Researcher: This site on a putative bacterial phage DNA packaging-like protein sets greasy helical surfaces beside charged loops. How can an antibody Fv cover the first while satisfying the second?

The target sequence: MILTVDEVKDFLKIDHEYDNQLIYSLIIAAENYIKNATGIEFDDSNELAKLAVKILVSHWYENREINTDKSSKLSFSIDAILTQLKYCYESNIKIEDD

The starting Fv: VH: DVQLQESGPSLVKPSQTLSLTCSVTGDSITRRYWSWIRKFPGNRLEYMGYVLFNGTTFYNPSLKSRISITRDTSKNQYYLDLNSVTTEDTATYYCANETLEYWGQGTLVTVSA VL: DIVLTQSPATLSVTPGNSVSLSCRASQSVKKDLHWYQQKSHESPRLLIKYASESVSGIPSRFSGSGSGTDFTLSINSVETEDFGMYFCQQNDNLISTFGGGTKLEIK

A model of the two together, with the target as the first chain:
Amino acid sequence: MILTVDEVKDFLKIDHEYDNQLIYSLIIAAENYIKNATGIEFDDSNELAKLAVKILVSHWYENREINTDKSSKLSFSIDAILTQLKYCYESNIKIEDD
Amino acid sequence: DVQLQESGPSLVKPSQTLSLTCSVTGDSITRRYWSWIRKFPGNRLEYMGYVLFNGTTFYNPSLKSRISITRDTSKNQYYLDLNSVTTEDTATYYCANETLEYWGQGTLVTVSA
Amino acid sequence: DIVLTQSPATLSVTPGNSVSLSCRASQSVKKDLHWYQQKSHESPRLLIKYASESVSGIPSRFSGSGSGTDFTLSINSVETEDFGMYFCQQNDNLISTFGGGTKLEIK
């Protein structure tokens, strides 16, 4: 997993246990979103992937009680991060291989 | 108050697809998440899967990709499809909300030749 | 993958006496453990949520305790309407699981 439930709860400032299953579900949904968009399965070693999960989970969590189509509102910032993830990951692989 | 009601056939032949509808009133299926559960003869309960407000689905691994949960937000309904059924899928099927506080009445589905 | 083991499988009791039902988890579920009653031909009814929190409309004779792996449902002064099946359910993972149930019956 890119982030844990506890890590997400910390940055959302959630101090109760009532949404743990929902948050876990949203983390997995965010990982799938990133994998579908980049073709890459990231882990907890990539800080930009962590940022992407934080953005996605924060957006969905804020809208958990009223489902509206927010995907267009989110697409501009997340697209830039996903593009950087794809190209920076490929560059980092080349550097680390050396 | 939240009310859920299952509907669909009570008899399905082996190898066919079991298809059920959950109709929800008093809440929107675009909020939080919504579940399918079944109870086998002998009082064993199995959580089958759920669908999130954003359309993402999660399934019990025991169902080996035979399960599909879909929804129609315009009708406030969500659906269960279970493929390639056997007599071991004979059970009472329930839909329920996220907290499992509100359950449908249950519908018995028998899988028999 | 989290197994909930309920004991005893059957509990016979005279109305007016108090009983305790056990649920043991194969790994910690923290406090994400819930109790249900199911009578014949009815849907499950939520009795206790998050191990010990009360549920609106449930008689106060029902109480829950525990955390981690060991949980107890207590029924103080059992009434005839309380006979039926009791299930525990955990929700600390993506896919919830249920215990095998305890049948509460009249002695």
């Amino acid at each position: 997993m890119i982030l844990t439930v506890d890590e997400v709860k910390d940055f959302l400032k959630i101090d109760h246990e009532y949404d743990n299953q929902l948050i876990y579900s949203l983390i997995i949904a965010a990982e799938n979103y990133i994998k579908n968009a980049t073709g890459i399965e990231f882990d907890d070693s990539n800080e930009l992937a962590k940022l992407a999960v934080k953005i996605l989970v924060s957006h969905w969590y804020e809208n958990r009680e009223i489902n509206t189509d927010k995907s267009s509102k989110l697409s501009f910032s997340i697209d830039a991060i996903l593009t950087q993830l794809k190209y920076c990951y490929e560059s980092n692989i080349k550097i680390e291989d050396d | 108050d939240v009310q859920l009601q299952e509907s669909g056939p009570s008899l399905v032949k082996p190898s066919q697809t079991l298809s059920l509808t959950c109709s929800v009133t008093g809440d929107s299926i675009t909020r939080r998440y919504w579940s399918w559960i079944r109870k086998f003869p002998g009082n064993r309960l199995e959580y089958m899967g759920y669908v999130l407000f954003n359309g993402t689905t999660f399934y019990n691994p025991s169902l080996k990709s035979r399960i599909s949960i879909t929804r129609d937000t315009s009708k406030n309904q969500y659906y269960l499809d279970l493929n390639s059924v056997t007599t071991e899928d004979t059970a009472t099927y329930y839909c329920a909300n996220e907290t499992l506080e509100y359950w449908g009445q249950g519908t018995l589905v028998t899988v028999s030749a | 993958d989290i197994v909930l083991t309920q004991s005893p499988a059957t509990l016979s009791v005279t109305p007016g006496n108090s009983v305790s039902l056990s649920c043991r988890a194969s790994q910690s579920v923290k406090k994400d453990l819930h109790w249900y009653q199911q009578k014949s031909h009815e849907s499950p009814r939520l009795l206790i949520k998050y191990a010990s929190e009360s549920v609106s409309g449930i008689p106060s004779r029902f109480s829950g305790s525990g955390s981690g792996t060991d949980f107890t449902l207590s029924i103080n002064s059992v009434e005839t309407e309380d006979f039926g099946m009791y299930f525990c359910q955990q929700n600390d993972n993506l896919i919830s699981t249920f215990g095998g149930g305890t049948k509460l019956e009249i002695k």

Modeller: Every structure and change in binding here is computed, and none is confirmed by measurement. Numbering is sequential along each chain. HC and LC mark heavy- and light-chain residues; unmarked residues are the target's. The best design so far is the incumbent.

Researcher: Is the variant with HC Y33L in CDR-H1 and LC Y50S in CDR-L2 a stronger binder than the starting design?

Modeller: No, it is predicted to be weaker. HC Y33 rests on Q21 and L22, but leucine reaches only Q21. Serine nearly loses the contact LC Y50 makes with Y18. Both smaller side chains probably leave surface uncovered.

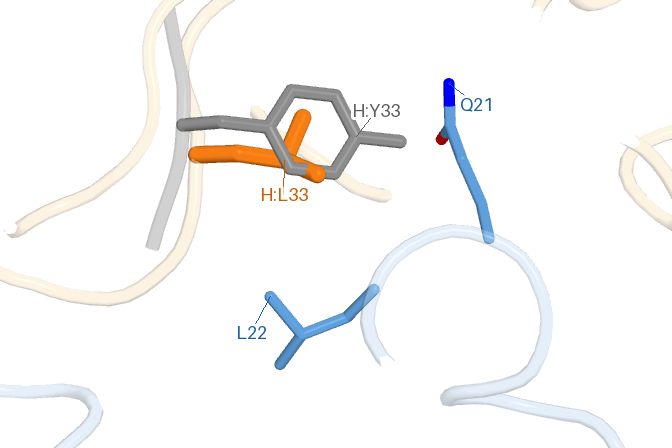
HC Y33L near Q21 and L22, with the old side chain gray, the new one orange and target residues blue. Only one of the repeated predictions is pictured each time, with dashes for its possible hydrogen bonds; the discussion ignores those that don't recur across predictions.

Researcher: Do HC F53L in CDR-H2, HC E98W in CDR-H3 and LC E53M in CDR-L2 raise binding?

Modeller: They don't; predicted binding falls sharply, and no reliable complex emerges. In the incumbent, HC F53 lies against L26, W60 and R64, LC E53 hydrogen-bonds to Y18, and HC E98 grazes L22. Losing the ring or the hydrogen bond could matter.

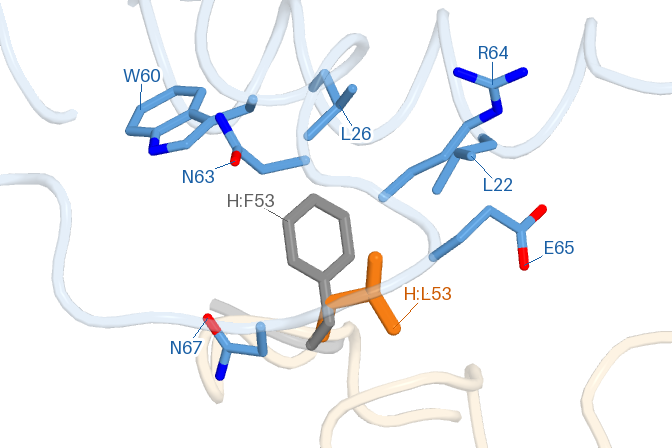
HC F53L, overlaid on the incumbent's pose, near L26, W60 and R64.

Researcher: Are HC T30I in CDR-H1 and HC L52F and F53H in CDR-H2 an improvement or a regression?

Modeller: A large predicted regression, with the pose unresolved. HC T30 only brushes I66 and N67, whereas HC L52 fits against S25 and L26. Phenylalanine may crowd that helix, and histidine brings polarity to the greasy patch around W60.

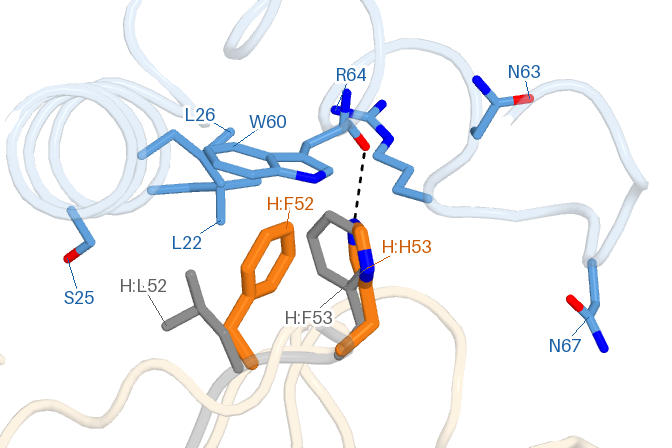
HC F53H and L52F near S25, L26 and W60.

Researcher: How do HC Y50T, F53D and N54S, all in CDR-H2, affect binding?

Modeller: The variant probably underperforms badly, and its placement is uncertain. HC Y50 hydrogen-bonds to Q21 and S25, and HC N54 touches W60. Shorter side chains may fall short, while aspartate would put a charge beside hydrophobic L26.

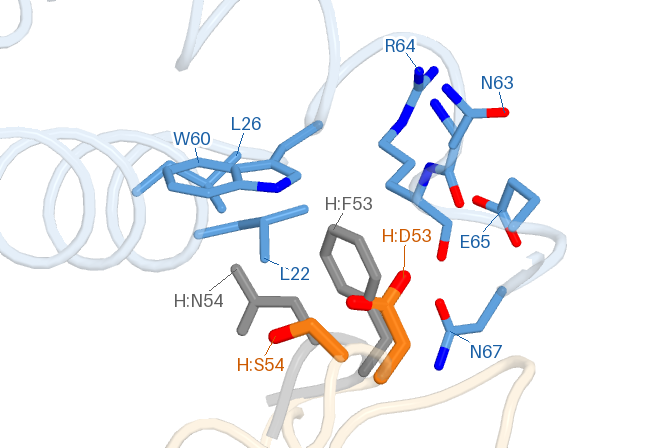
HC F53D and N54S, overlaid on the incumbent's pose, near L26, W60 and R64.

Researcher: Is the variant with HC R32Y in CDR-H1, LC Y50W and, in CDR-L3, LC N91Q stronger?

Modeller: No, far weaker in the prediction, with no dependable pose. Tyrosine cannot reproduce the salt bridges from HC R32 to D19 and E65. The other replacements add bulk against Y18 and Q21, so the cause is unclear.

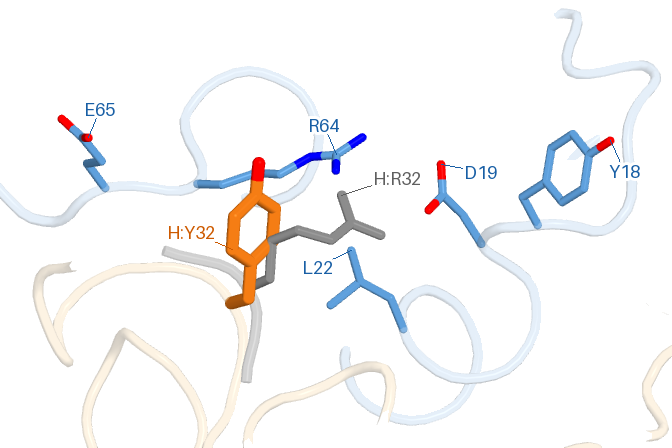
HC R32Y near D19, R64 and E65.

Researcher: Do HC L52Y and T56E in CDR-H2, with LC L94Y in CDR-L3, raise binding?

Modeller: They don't; computed binding drops steeply, leaving no trustworthy pose. HC T56 meets A29, and LC L94 lies on Y24 while its backbone bonds to Q21. Two larger rings and a new charge may not fit along this helix.

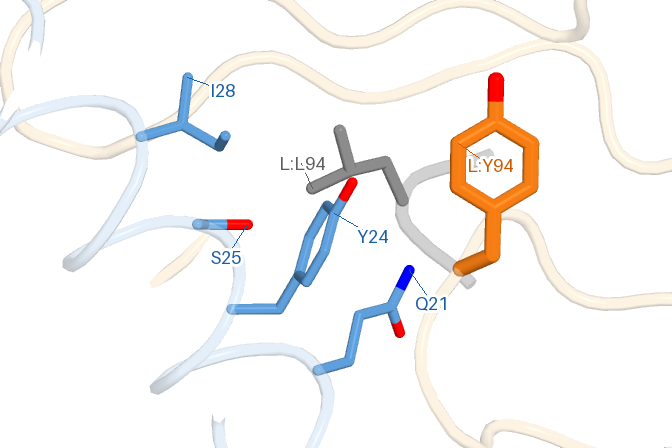
LC L94Y near Q21, Y24, S25 and I28.

Researcher: Are LC D92Y and N93G in CDR-L3 an improvement or a regression?

Modeller: A predicted improvement, so this becomes the incumbent. LC D92 skims Q21, and its replacement only skims Y24. Glycine keeps the backbone hydrogen bond to Q21, which needs no side chain. LC L94 gains contact with S25, and HC Y33 replaces HC Y50 as a hydrogen-bond partner of Q21. The loop may settle better, though the contacts offer no clear explanation.

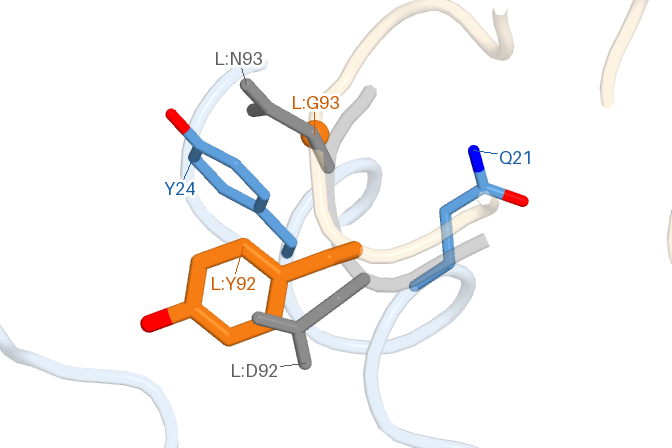
LC N93G and D92Y near Q21 and Y24.

Researcher: How do HC S28L and R31D in CDR-H1, with HC F53Y, affect binding?

Modeller: The variant probably underperforms the incumbent. Tyrosine keeps most of the ring's packing and adds hydrogen bonds to the W60 and Y61 backbone. Aspartate trades the HC R31 salt bridge to E65 for one to R64. Leucine, however, forfeits the HC S28 hydrogen bond to N67, and HC R32 loses its E65 contacts and backbone bond to R64. That loosening may outweigh the gains.

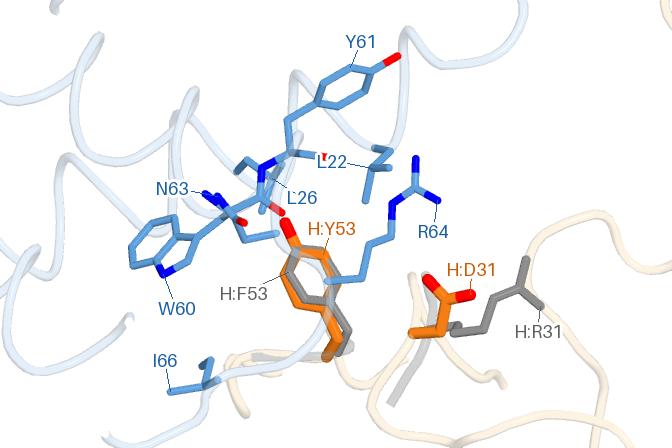
HC F53Y and R31D near W60, Y61 and R64.

Researcher: Is the variant with HC L52Y, HC N54W and LC G93T stronger?

Modeller: No, it is expected to be much weaker, and the complex is poorly defined. Large rings may overfill the space by S25, L26 and W60, while branched threonine could disturb the backbone bond to Q21.

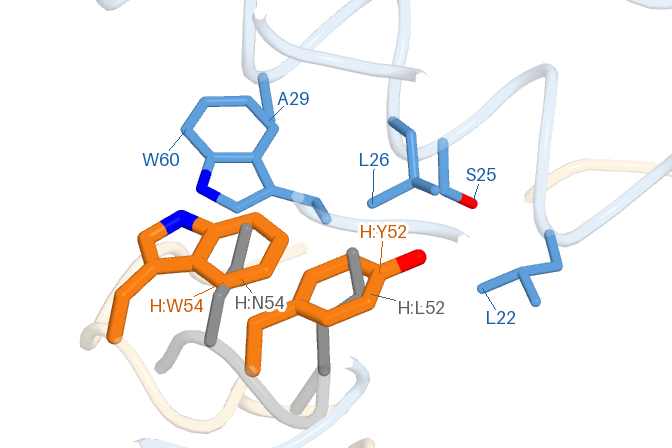
HC L52Y and N54W near S25, L26 and W60.

Researcher: Do HC F53V and F58N in CDR-H2, with LC Y50H, raise binding?

Modeller: They don't; they lower it greatly in the model. Valine keeps W60 but loses L26, N63 and R64. HC F58 covers S25 and I28, whereas asparagine scarcely reaches S25. Histidine still meets Y18, so the missing phenyl rings are likelier causes, along with a lost HC R31 salt bridge to E65.

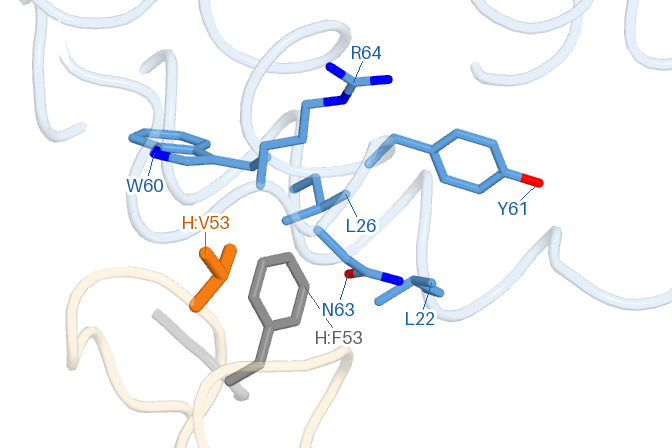
HC F53V near L26, W60, N63 and R64.

Researcher: Are HC L52A, HC F58L and, in CDR-L1, LC K30R an improvement or a regression?

Modeller: A severe predicted regression, without a credible pose. LC K30 hardly contacts D6, and arginine keeps its charge. Shrinking the two hydrophobic side chains over S25, L26 and I28 seems more costly.

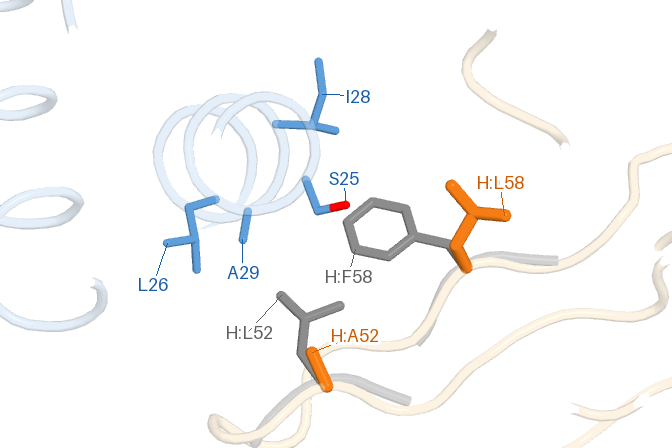
HC F58L and L52A, overlaid on the incumbent's pose, near S25, L26 and I28.

Researcher: How do HC R31Q, HC L52I and LC Y92V affect binding?

Modeller: The variant probably falls far below the incumbent. Glutamine gives up the salt bridge and hydrogen bond to E65. Isoleucine keeps S25 but loses L26, suggesting that branching matters as well as size. Valine, like the tyrosine before it, makes only glancing contact.

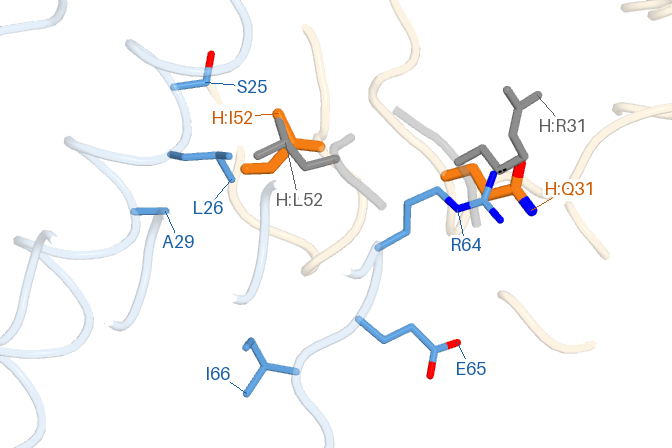
HC R31Q and L52I near S25, L26, R64 and E65.

Researcher: Is the variant with HC R32I, HC L52F and, in CDR-L3, LC S96R stronger?

Modeller: No, predicted binding is far weaker, with no settled pose. Isoleucine cannot pair with D19 or E65, phenylalanine may again crowd L26, and arginine adds bulk where LC S96 just reaches Q21.

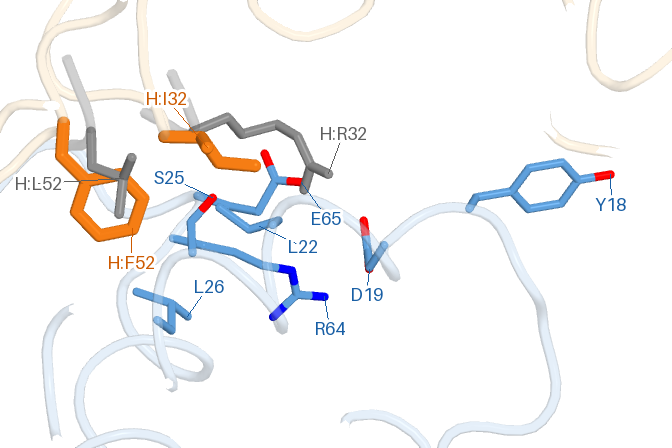
HC R32I and L52F, overlaid on the incumbent's pose, near D19, L26 and E65.

Researcher: Do HC T56N, HC T99R in CDR-H3 and LC Y50I raise binding?

Modeller: They do in the prediction, and all are carried forward. HC T99 has no lasting contact, but arginine lies against Y18 and forms a salt bridge with D19. Isoleucine keeps Y18 and adds E17, while asparagine preserves the A29 contact. HC T30 gains a backbone bond to I66, although HC R32 loses E65 and HC S28 its bond to N67. Better coverage of the acidic loop plausibly drives the gain.

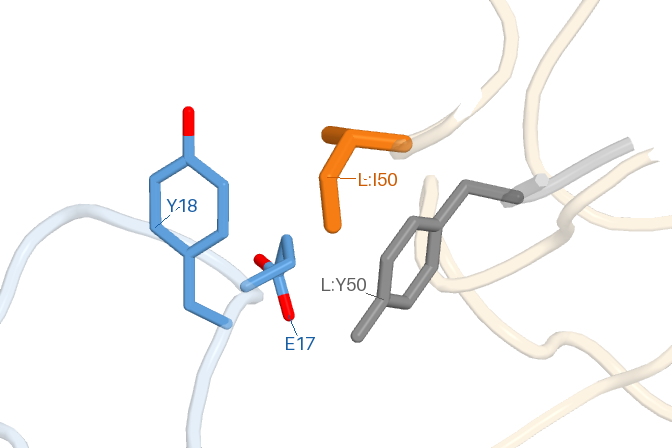
LC Y50I near E17 and Y18.

Researcher: Are HC R32E, HC N54L and, in CDR-H3, HC L100N an improvement or a regression?

Modeller: A predicted improvement, and all are kept. In this incumbent, HC R32 has no salt bridges left and sits near the like-charged R64. Glutamate keeps the backbone bond to R64 and turns repulsion into a salt bridge. Leucine packs against W60, which HC N54 now only grazes. HC position 100 makes no steady contact either way. The first two changes likely outweigh the loss of the HC R31 salt bridge to E65.

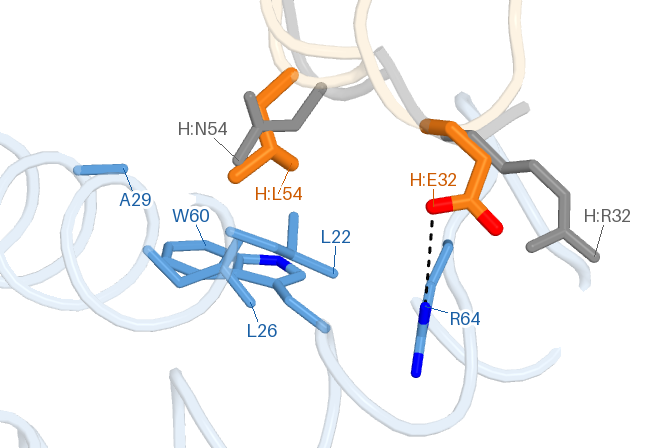
HC R32E and N54L near W60 and R64.

Researcher: Which design is best overall?

Modeller: That last variant, predicted to bind far better than the start, with a confidently modelled interface. It carries HC R32E, N54L, T56N, T99R and L100N, plus LC Y50I, D92Y and N93G.

Its sequence: VH: DVQLQESGPSLVKPSQTLSLTCSVTGDSITREYWSWIRKFPGNRLEYMGYVLFLGNTFYNPSLKSRISITRDTSKNQYYLDLNSVTTEDTATYYCANERNEYWGQGTLVTVSA VL: DIVLTQSPATLSVTPGNSVSLSCRASQSVKKDLHWYQQKSHESPRLLIKIASESVSGIPSRFSGSGSGTDFTLSINSVETEDFGMYFCQQNYGLISTFGGGTKLEIK

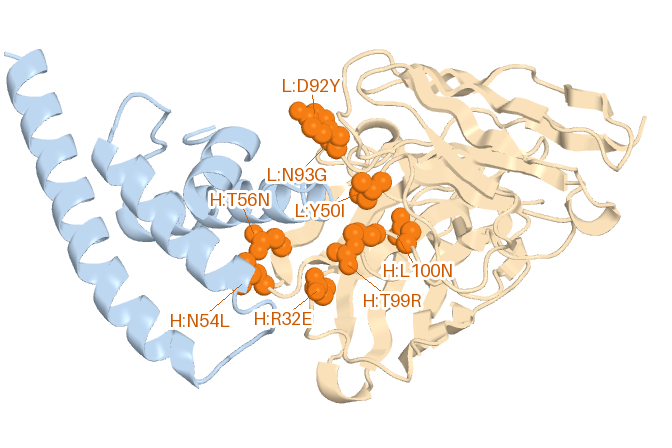
The final complex, with the target pale blue, the binder pale orange and side chains that differ from the start as orange spheres.

Researcher: What does this target want from a binder?

Modeller: The predictions favor a closely fitted hydrophobic CDR-H2: HC L52 on S25 and L26, HC F53 on L26 and W60, HC L54 on W60, and HC F58 on I28. Around Q21, they favor HC Y33 and backbone hydrogen bonds from CDR-L3, with LC L94 covering Y24. At the loops, they favor LC I50 against Y18, positive HC R99 by D19 and, with that arginine present, negative HC E32 by R64.

They disfavor resizing or rebranching HC L52, and losing the phenyl ring at HC F53 or F58. Because replacements always come in groups, each of these preferences is an inference.